Q: What is the target, and where does the binder sit?

A: It is a Paenibacillus protein containing a YgiT-type zinc finger domain. An 82-residue minibinder lies against several of its strands and a neighbouring helix. All structures and changes in binding here are computed, not measured.

Q: The target sequence is MALNSDSLSSLNLTEEELIMLKIKAAMYTNGDTQEYIKGLILSDKRSVPDYKAYCTSCHDVKEMISVNRNEEFILSECESSMRVVVESVPKHKCSKCGSITSNMKLSAAIEEALETKLPNMRSDEKIPFQVLVS

The starting binder, our first parent, is VEFPFRPRELYDELQELAEELLEEIPEEYGLSPEEWVIDFTFNPSDDDFSPVVVFSDPDGDYFYFEDEREDGWRFVFPIPRD

Structure prediction before any mutation:
Amino acid sequence: MALNSDSLSSLNLTEEELIMLKIKAAMYTNGDTQEYIKGLILSDKRSVPDYKAYCTSCHDVKEMISVNRNEEFILSECESSMRVVVESVPKHKCSKCGSITSNMKLSAAIEEALETKLPNMRSDEKIPFQVLVS
Amino acid sequence: VEFPFRPRELYDELQELAEELLEEIPEEYGLSPEEWVIDFTFNPSDDDFSPVVVFSDPDGDYFYFEDEREDGWRFVFPIPRD
Repeated sequence: MALNSDSLSSLNLTEEELIMLKIKAAMYTNGDTQEYIKGLILSDKRSVPDYKAYCTSCHDVKEMISVNRNEEFILSECESSMRVVVESVPKHKCSKCGSITSNMKLSAAIEEALETKLPNMRSDEKIPFQVLVS
Repeated sequence: VEFPFRPRELYDELQELAEELLEEIPEEYGLSPEEWVIDFTFNPSDDDFSPVVVFSDPDGDYFYFEDEREDGWRFVFPIPRD
């Protein structure tokens, strides 16, 4: 799906930010703002940050350290189900007690991404997270 | 009570619950939710799915109160210390 100018207005960009987008698109994608944005999305390789969040085991806000874990997804269209493991999914570990929490917003987005790939996948497939998000 | 096991379905349910709680908790407890961050998490103890809607302001100094609805949904919200 490609963004158009109406879609960009929903991002609440200021006039200055919009001008900067046009400048950068002219520099890198021959004036194609949609291709510039797509390129940024796909090229973002920043590490997942640590952050402060509530730890349900400590019952208080703690430093949560980024870690990677495999996560299993069960995808189904009808009666049949497909089991897929996504390797090295970002999760967070409490720095105090060590409990691992899943990012449900991320898990839902991963499931959505996997569903777009269903016709080309096989049951018990393992997919590295880096491949899924590239 | 049967919880959805798929992340997207569970996320949708937690979103709806969070919207209800954002209306109910501030009115019931006299709180201001403008700075709250919303997280969704699981209680991994045992095999029981015990989803938690977490309201927090990680940069503030708060006491955290945990409660449970009659339908089994759990939630957490910040109470100012002062």

What happens when the binder's phenylalanine 5 goes to arginine?

A: The swap is predicted to improve binding, and this mutant becomes the parent. Neither side chain keeps a steady hold on the target from this loop, although binder Phe42 gains packing against target Ser102. The contacts offer no clear explanation.

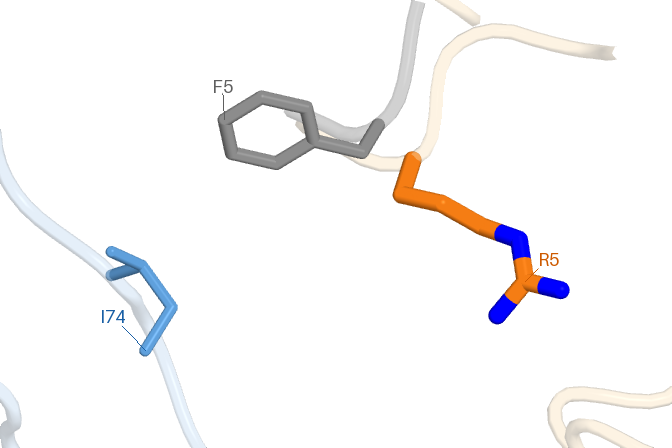
Phenylalanine 5 to arginine near target Ile74, with the old side chain gray, the new one orange and target residues blue. Here and below, any dashes link polar atoms that lie close in one sampled model; the text goes by what most predictions agree on, which may be fewer bonds.

Q: What about phenylalanine 3 to alanine, threonine 41 to isoleucine and phenylalanine 42 to tryptophan?

A: Predicted binding improves, and all three carry forward. On the binder's first strand, Ile41 packs against target Thr56 and Thr101, where threonine only grazed the surface. Trp42 keeps the packing on target Ser102 and Met104, adding hydrogen bonds to Ser107 and the Ser102 backbone. Position 3 makes no lasting contact either way. The larger strand residues plausibly fill the interface better, but no swap can take sole credit.

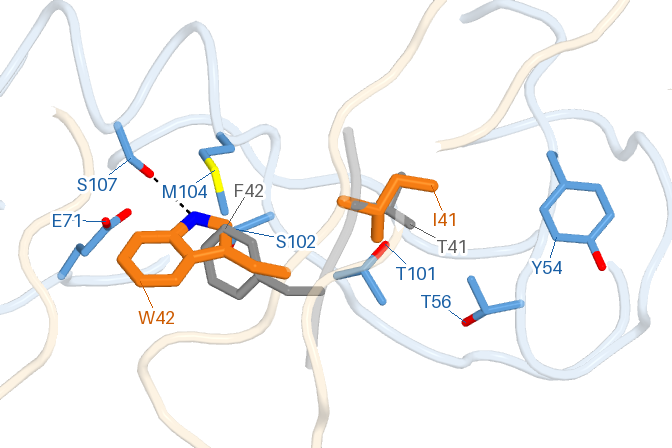
Phenylalanine 42 to tryptophan and threonine 41 to isoleucine, with target Thr56, Thr101, Ser102, Met104 and Ser107.

Q: And aspartate 39 to glutamate, phenylalanine 40 to leucine and arginine 81 to lysine?

A: Binding is predicted to stay about level, so the parent stands. Leu40 preserves phenylalanine's backbone hydrogen bond to target Met104 and its packing on Met104 and Lys105. The longer Glu39 reaches target Tyr51, while Lys81 gives up a salt bridge to target Asp60. These changes may be minor or may cancel.

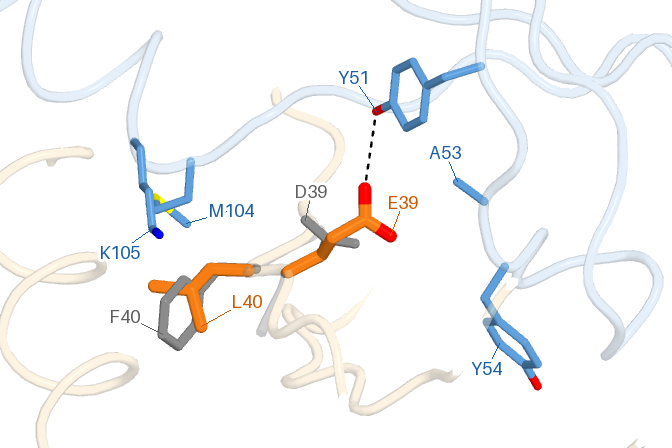
Phenylalanine 40 to leucine and aspartate 39 to glutamate, with target Tyr51, Met104 and Lys105.

Q: How do proline 7 to valine and proline 44 to glutamate fare?

A: Together they are predicted to improve binding, giving a new parent. In the binder's first helix, Val7 loses proline's packing on target Phe73 but forms a backbone hydrogen bond to Glu111, plausibly using the amide hydrogen that proline lacks. Loop residue Glu44 trades packing on target Glu71 and Ser102 for salt bridges to Arg69 and Lys91 and a backbone hydrogen bond with Ile100. Either swap could be responsible.

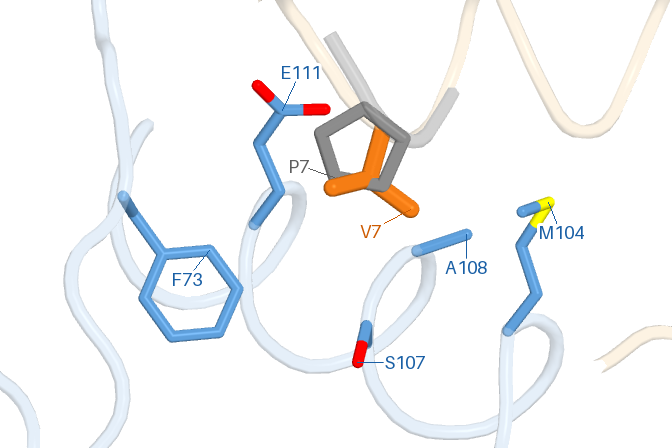
Proline 7 to valine, with target Phe73, Ser107, Ala108 and Glu111.

Q: What of arginine 8 to glutamate, asparagine 43 to glutamine and glutamate 44 to phenylalanine?

A: This mutant is predicted to impair binding severely. Binder Arg8 lay along the target helix and paired with Glu115, whereas Glu8 brings negative charge close to Glu111 and Glu115. Phe44 forfeits the salt bridges to target Arg69 and Lys91. Gln43 still hydrogen-bonds to target Thr56 and Ser57. Poorer charge matching is a likely cause, and the parent stays.

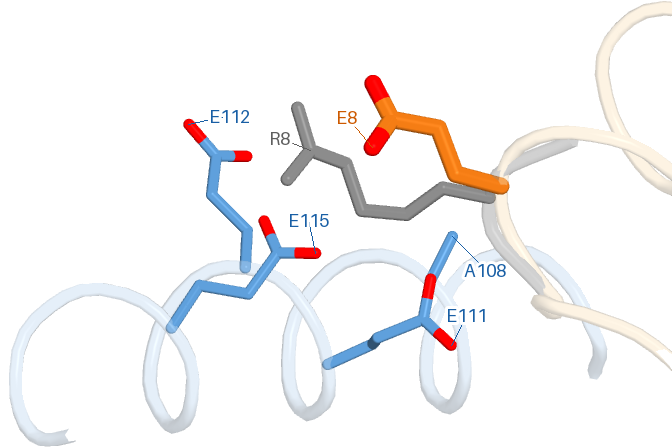
Arginine 8 to glutamate, with target Glu111, Glu112 and Glu115.

Q: Suppose alanine 3 goes to leucine and proline 58 to phenylalanine?

A: The prediction is much weaker binding, so both are dropped. Position 3 only brushes target Ile74 either way. Binder Pro58 rested on target Lys52, which phenylalanine hardly reaches. Proline may also shape its loop, though the two swaps cannot be separated.

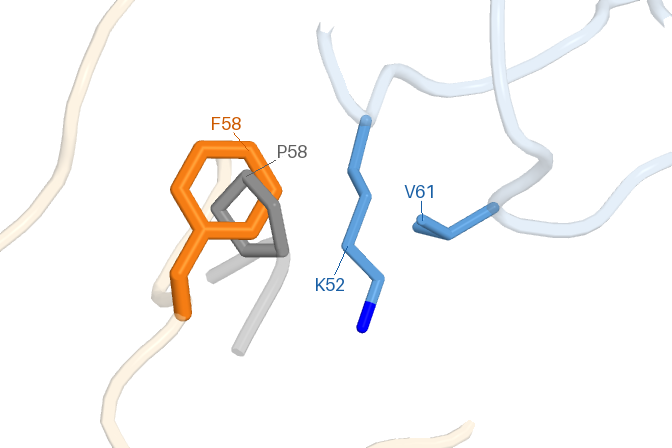
Proline 58 to phenylalanine, with target Lys52 and Val61.

Q: And proline 4 to methionine with proline 78 to arginine?

A: They are predicted to impair binding greatly, and neither is kept. The mutant has no reliable placement on the target. Binder Pro4 only skimmed target Ile74, and Pro78, in the fourth strand, had no steady contact. An effect on the binder's fold is possible, but the contacts cannot tell us.

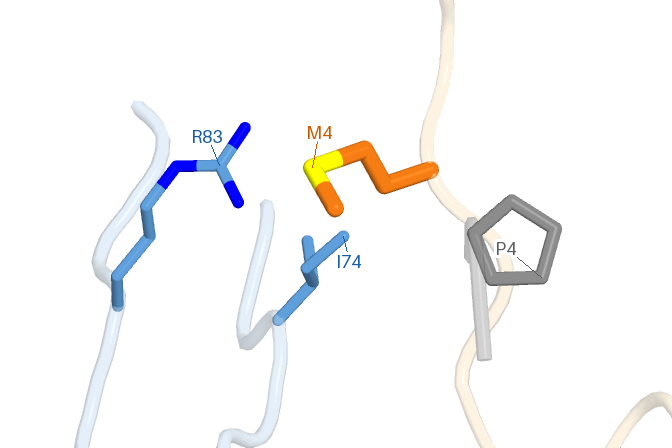
Proline 4 to methionine, laid onto the parent's pose, with target Ile74 and Arg83.

Q: What does asparagine 43 to arginine do alone?

A: It is predicted to impair binding sharply and is set aside. From the binder's first strand, asparagine hydrogen-bonded to target Thr56 and Ser57. Arginine holds Thr56 but loses Ser57, and binder Trp42 slips off target Ser107. A compact amide seems to fit this polar spot better than a long, charged side chain.

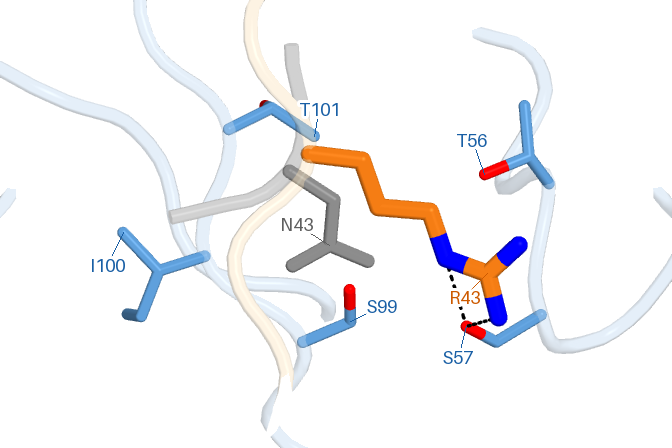
Asparagine 43 to arginine, with target Thr56 and Ser57.

Q: What if leucine 10 to isoleucine and phenylalanine 63 to alanine accompany asparagine 43 to arginine?

A: Predicted binding is impaired, though less heavily, and the parent remains. Arg43 now merely rests on target Thr56, with neither hydrogen bond. Ile10 packs on target Met104 as leucine did, and position 63 stays clear of the target. Binder Arg8 gains a salt bridge to target Glu112, which might soften the loss.

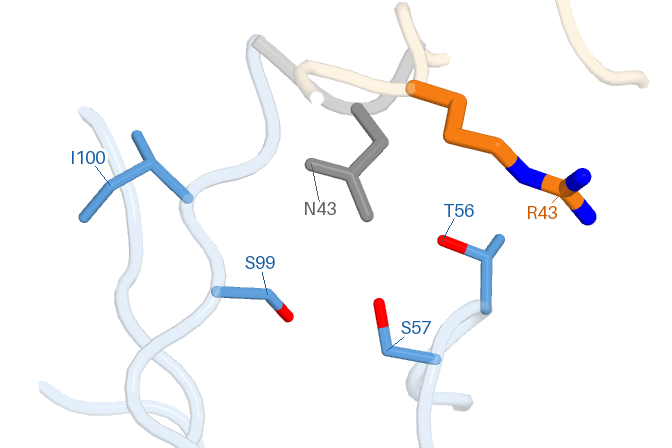
Asparagine 43 to arginine, with target Thr56, Ser57, Ser99 and Ile100.

Q: How about valine 7 to alanine and aspartate 39 to glutamate?

A: Little change in binding is predicted, and neither is adopted. Ala7 keeps the backbone hydrogen bond to target Glu111 and packs on Ser107 and Glu111 rather than Ser107 and Ala108, suggesting that valine's branching is dispensable. Glu39 again hydrogen-bonds to target Tyr51 without evident benefit.

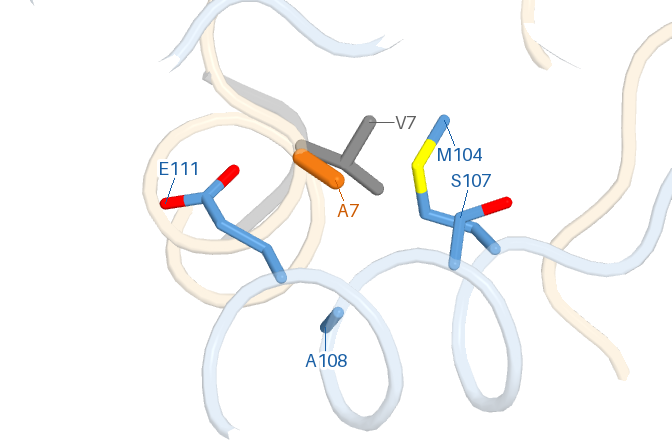
Valine 7 to alanine, with target Ser107, Ala108 and Glu111.

Q: And proline 4 to methionine, arginine 6 to glycine and arginine 81 to lysine?

A: These leave predicted binding about the same, so the parent holds. Glycine removes the salt bridges from binder Arg6 to target Glu77, Glu111 and Glu115, while Met4 and Lys81 make little or no contact. Exposed salt bridges compete with water, which may explain why these seem expendable.

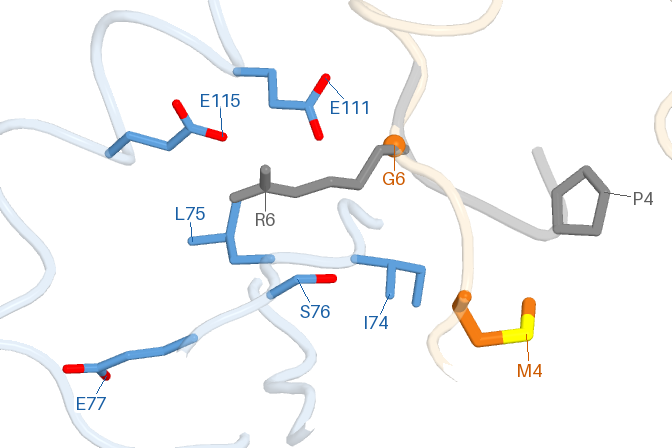
Arginine 6 to glycine and proline 4 to methionine, with target Ile74, Glu77, Glu111 and Glu115.

Q: What follows from arginine 8 to lysine, tyrosine 11 to glutamate and valine 52 to alanine?

A: A large drop in binding is predicted, and the mutant is discarded. Lys8 retains the positive charge but loses arginine's packing on the target helix and its salt bridge to Glu115. Binder Tyr11 covered target Met104, Lys105 and Ala108, whereas glutamate just grazes Ala108. Position 52 scarcely meets target Thr56 in either form. The binder's helix has probably lost much of its grip.

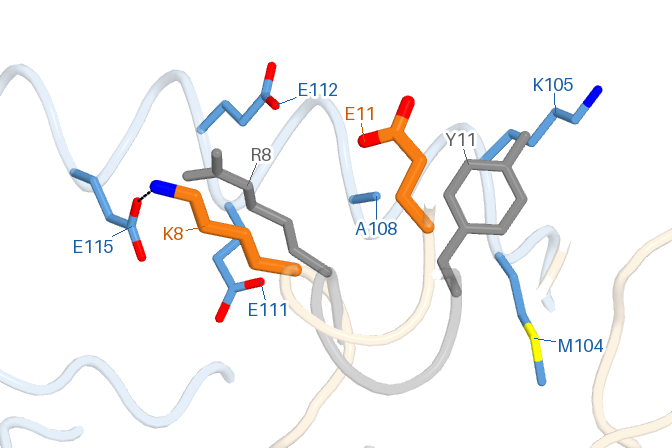
Arginine 8 to lysine and tyrosine 11 to glutamate, with target Met104, Lys105, Ala108 and Glu115.

Q: What about phenylalanine 40 to methionine, asparagine 43 to serine and serine 56 to glycine?

A: The combination is predicted to impair binding markedly, leaving the parent in place. Met40 stays on target Met104 but lets go of Lys105, and the shorter Ser43 bonds to target Thr56 without Ser57. Binder position 56 has no steady contact, though glycine could loosen its strand. Any of the three may contribute.

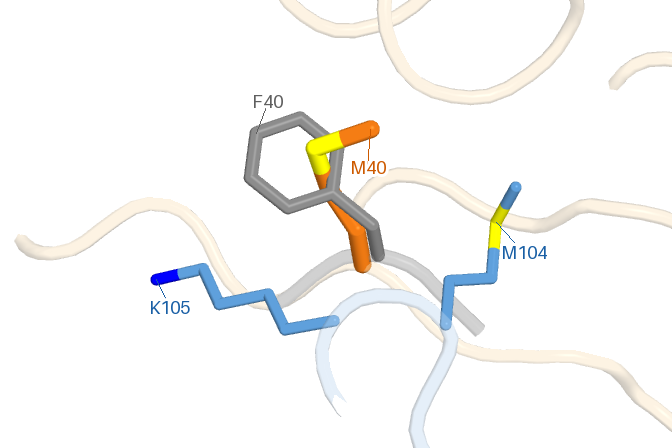
Phenylalanine 40 to methionine, with target Met104 and Lys105.

Q: And proline 4 to methionine with aspartate 61 to isoleucine?

A: Binding is predicted to be far weaker, so neither stays. Met4 now packs on target Glu72, while loop position 61 has no firm contact before or after. Since Met4 was tolerated in another mutant, suspicion falls on Ile61, but the contacts do not explain the loss.

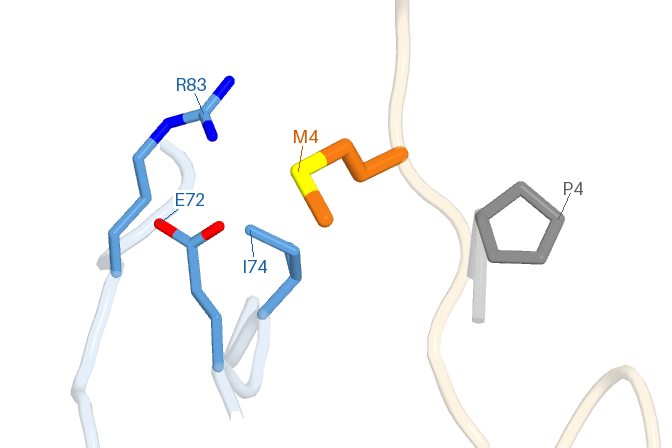
Proline 4 to methionine, with target Glu72, Ile74 and Arg83.

Q: How do isoleucine 41 to aspartate, glutamate 44 to glutamine and aspartate 59 to asparagine turn out?

A: They are predicted to impair binding heavily and are not retained. No dependable pose emerges. In the parent, Ile41 packed on target Thr101, Glu44 paired with target Arg69 and Lys91, and Asp59 lightly touched target Lys52. Charging a packing position while neutralising Glu44 could plausibly undo this stretch of the interface.

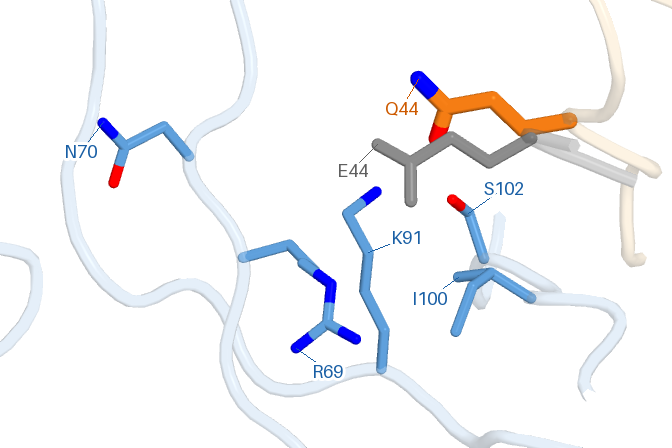
Glutamate 44 to glutamine, with target Arg69, Lys91 and Ile100.

Q: What about arginine 81 to lysine by itself?

A: Predicted binding hardly moves, and the parent is unchanged. In this parent the loop arginine only brushes target Asp60, and lysine makes no lasting contact, so little seems to be at stake.

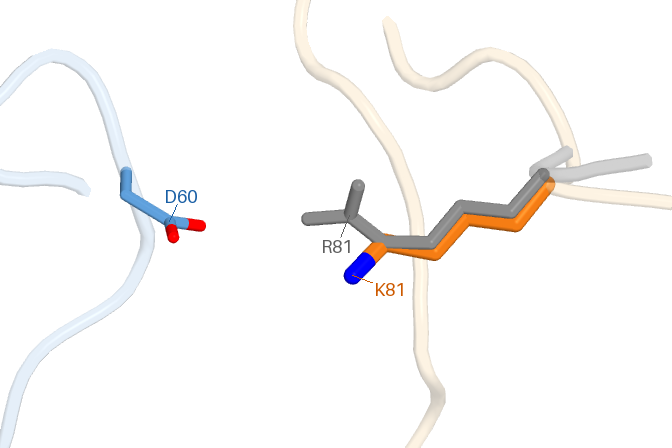
Arginine 81 to lysine, with target Asp60.

Q: And phenylalanine 49 to tyrosine?

A: This swap is predicted to impair binding and is left out. The loop phenylalanine's slight contact with target Met104 disappears, as does the packing of binder Tyr11 there. The added hydroxyl may disturb the nonpolar cluster around that methionine.

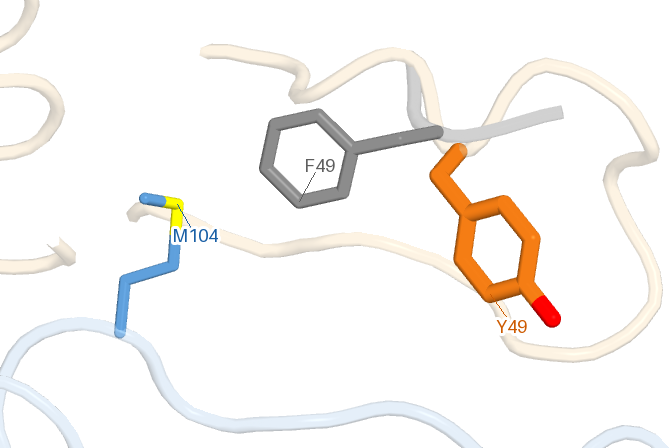
Phenylalanine 49 to tyrosine, with target Met104.

Q: What does arginine 6 to methionine do?

A: It makes no appreciable difference to predicted binding, so the parent stays. Methionine packs on target Ser76 and Glu111 but loses the salt bridges to Glu77, Glu111 and Glu115. As with glycine, the charge here appears optional.

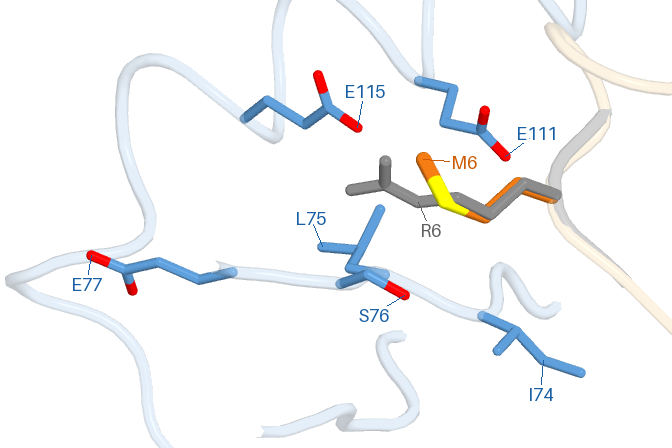
Arginine 6 to methionine, with target Ser76, Glu77, Glu111 and Glu115.

Q: Which design is best overall?

A: The parent carrying Ala3, Arg5, Val7, Ile41, Trp42 and Glu44. It has a confidently modelled interface and is predicted to bind far better than the start.

Its sequence is VEAPRRVRELYDELQELAEELLEEIPEEYGLSPEEWVIDFIWNESDDDFSPVVVFSDPDGDYFYFEDEREDGWRFVFPIPRD

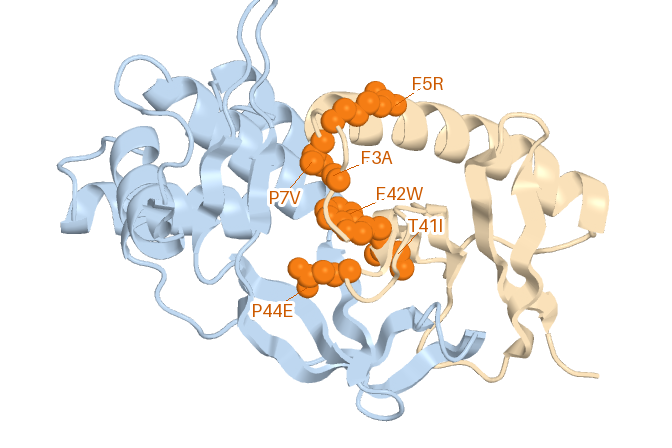
The final complex, with the target pale blue, the binder pale orange and side chains that differ from the start as orange spheres.

Q: So what does this target want from a binder?

A: The predictions favor a binder strand bonded to the target's backbone from Ile100 to Met104, with nonpolar side chains at 40 and 41 and tryptophan at 42. They favor asparagine at 43 for target Thr56 and Ser57, and glutamate at 44 for target Arg69 and Lys91. On the binder's helix, they favor valine or alanine at 7, arginine at 8 facing the target's glutamates, and Leu10 and Tyr11 over target Met104. Binder Val54, Tyr64 and Val76 cover target Tyr54, though they were never varied.

Binder positions 6, 39 and 81 look tolerant. The clearest swaps to avoid are arginine at 43 and tyrosine at 49. On evidence from combined swaps, the predictions also disfavor acids at 8, 11 or 41, losing the charge at 44, and replacing Pro58, Asp61 or Pro78.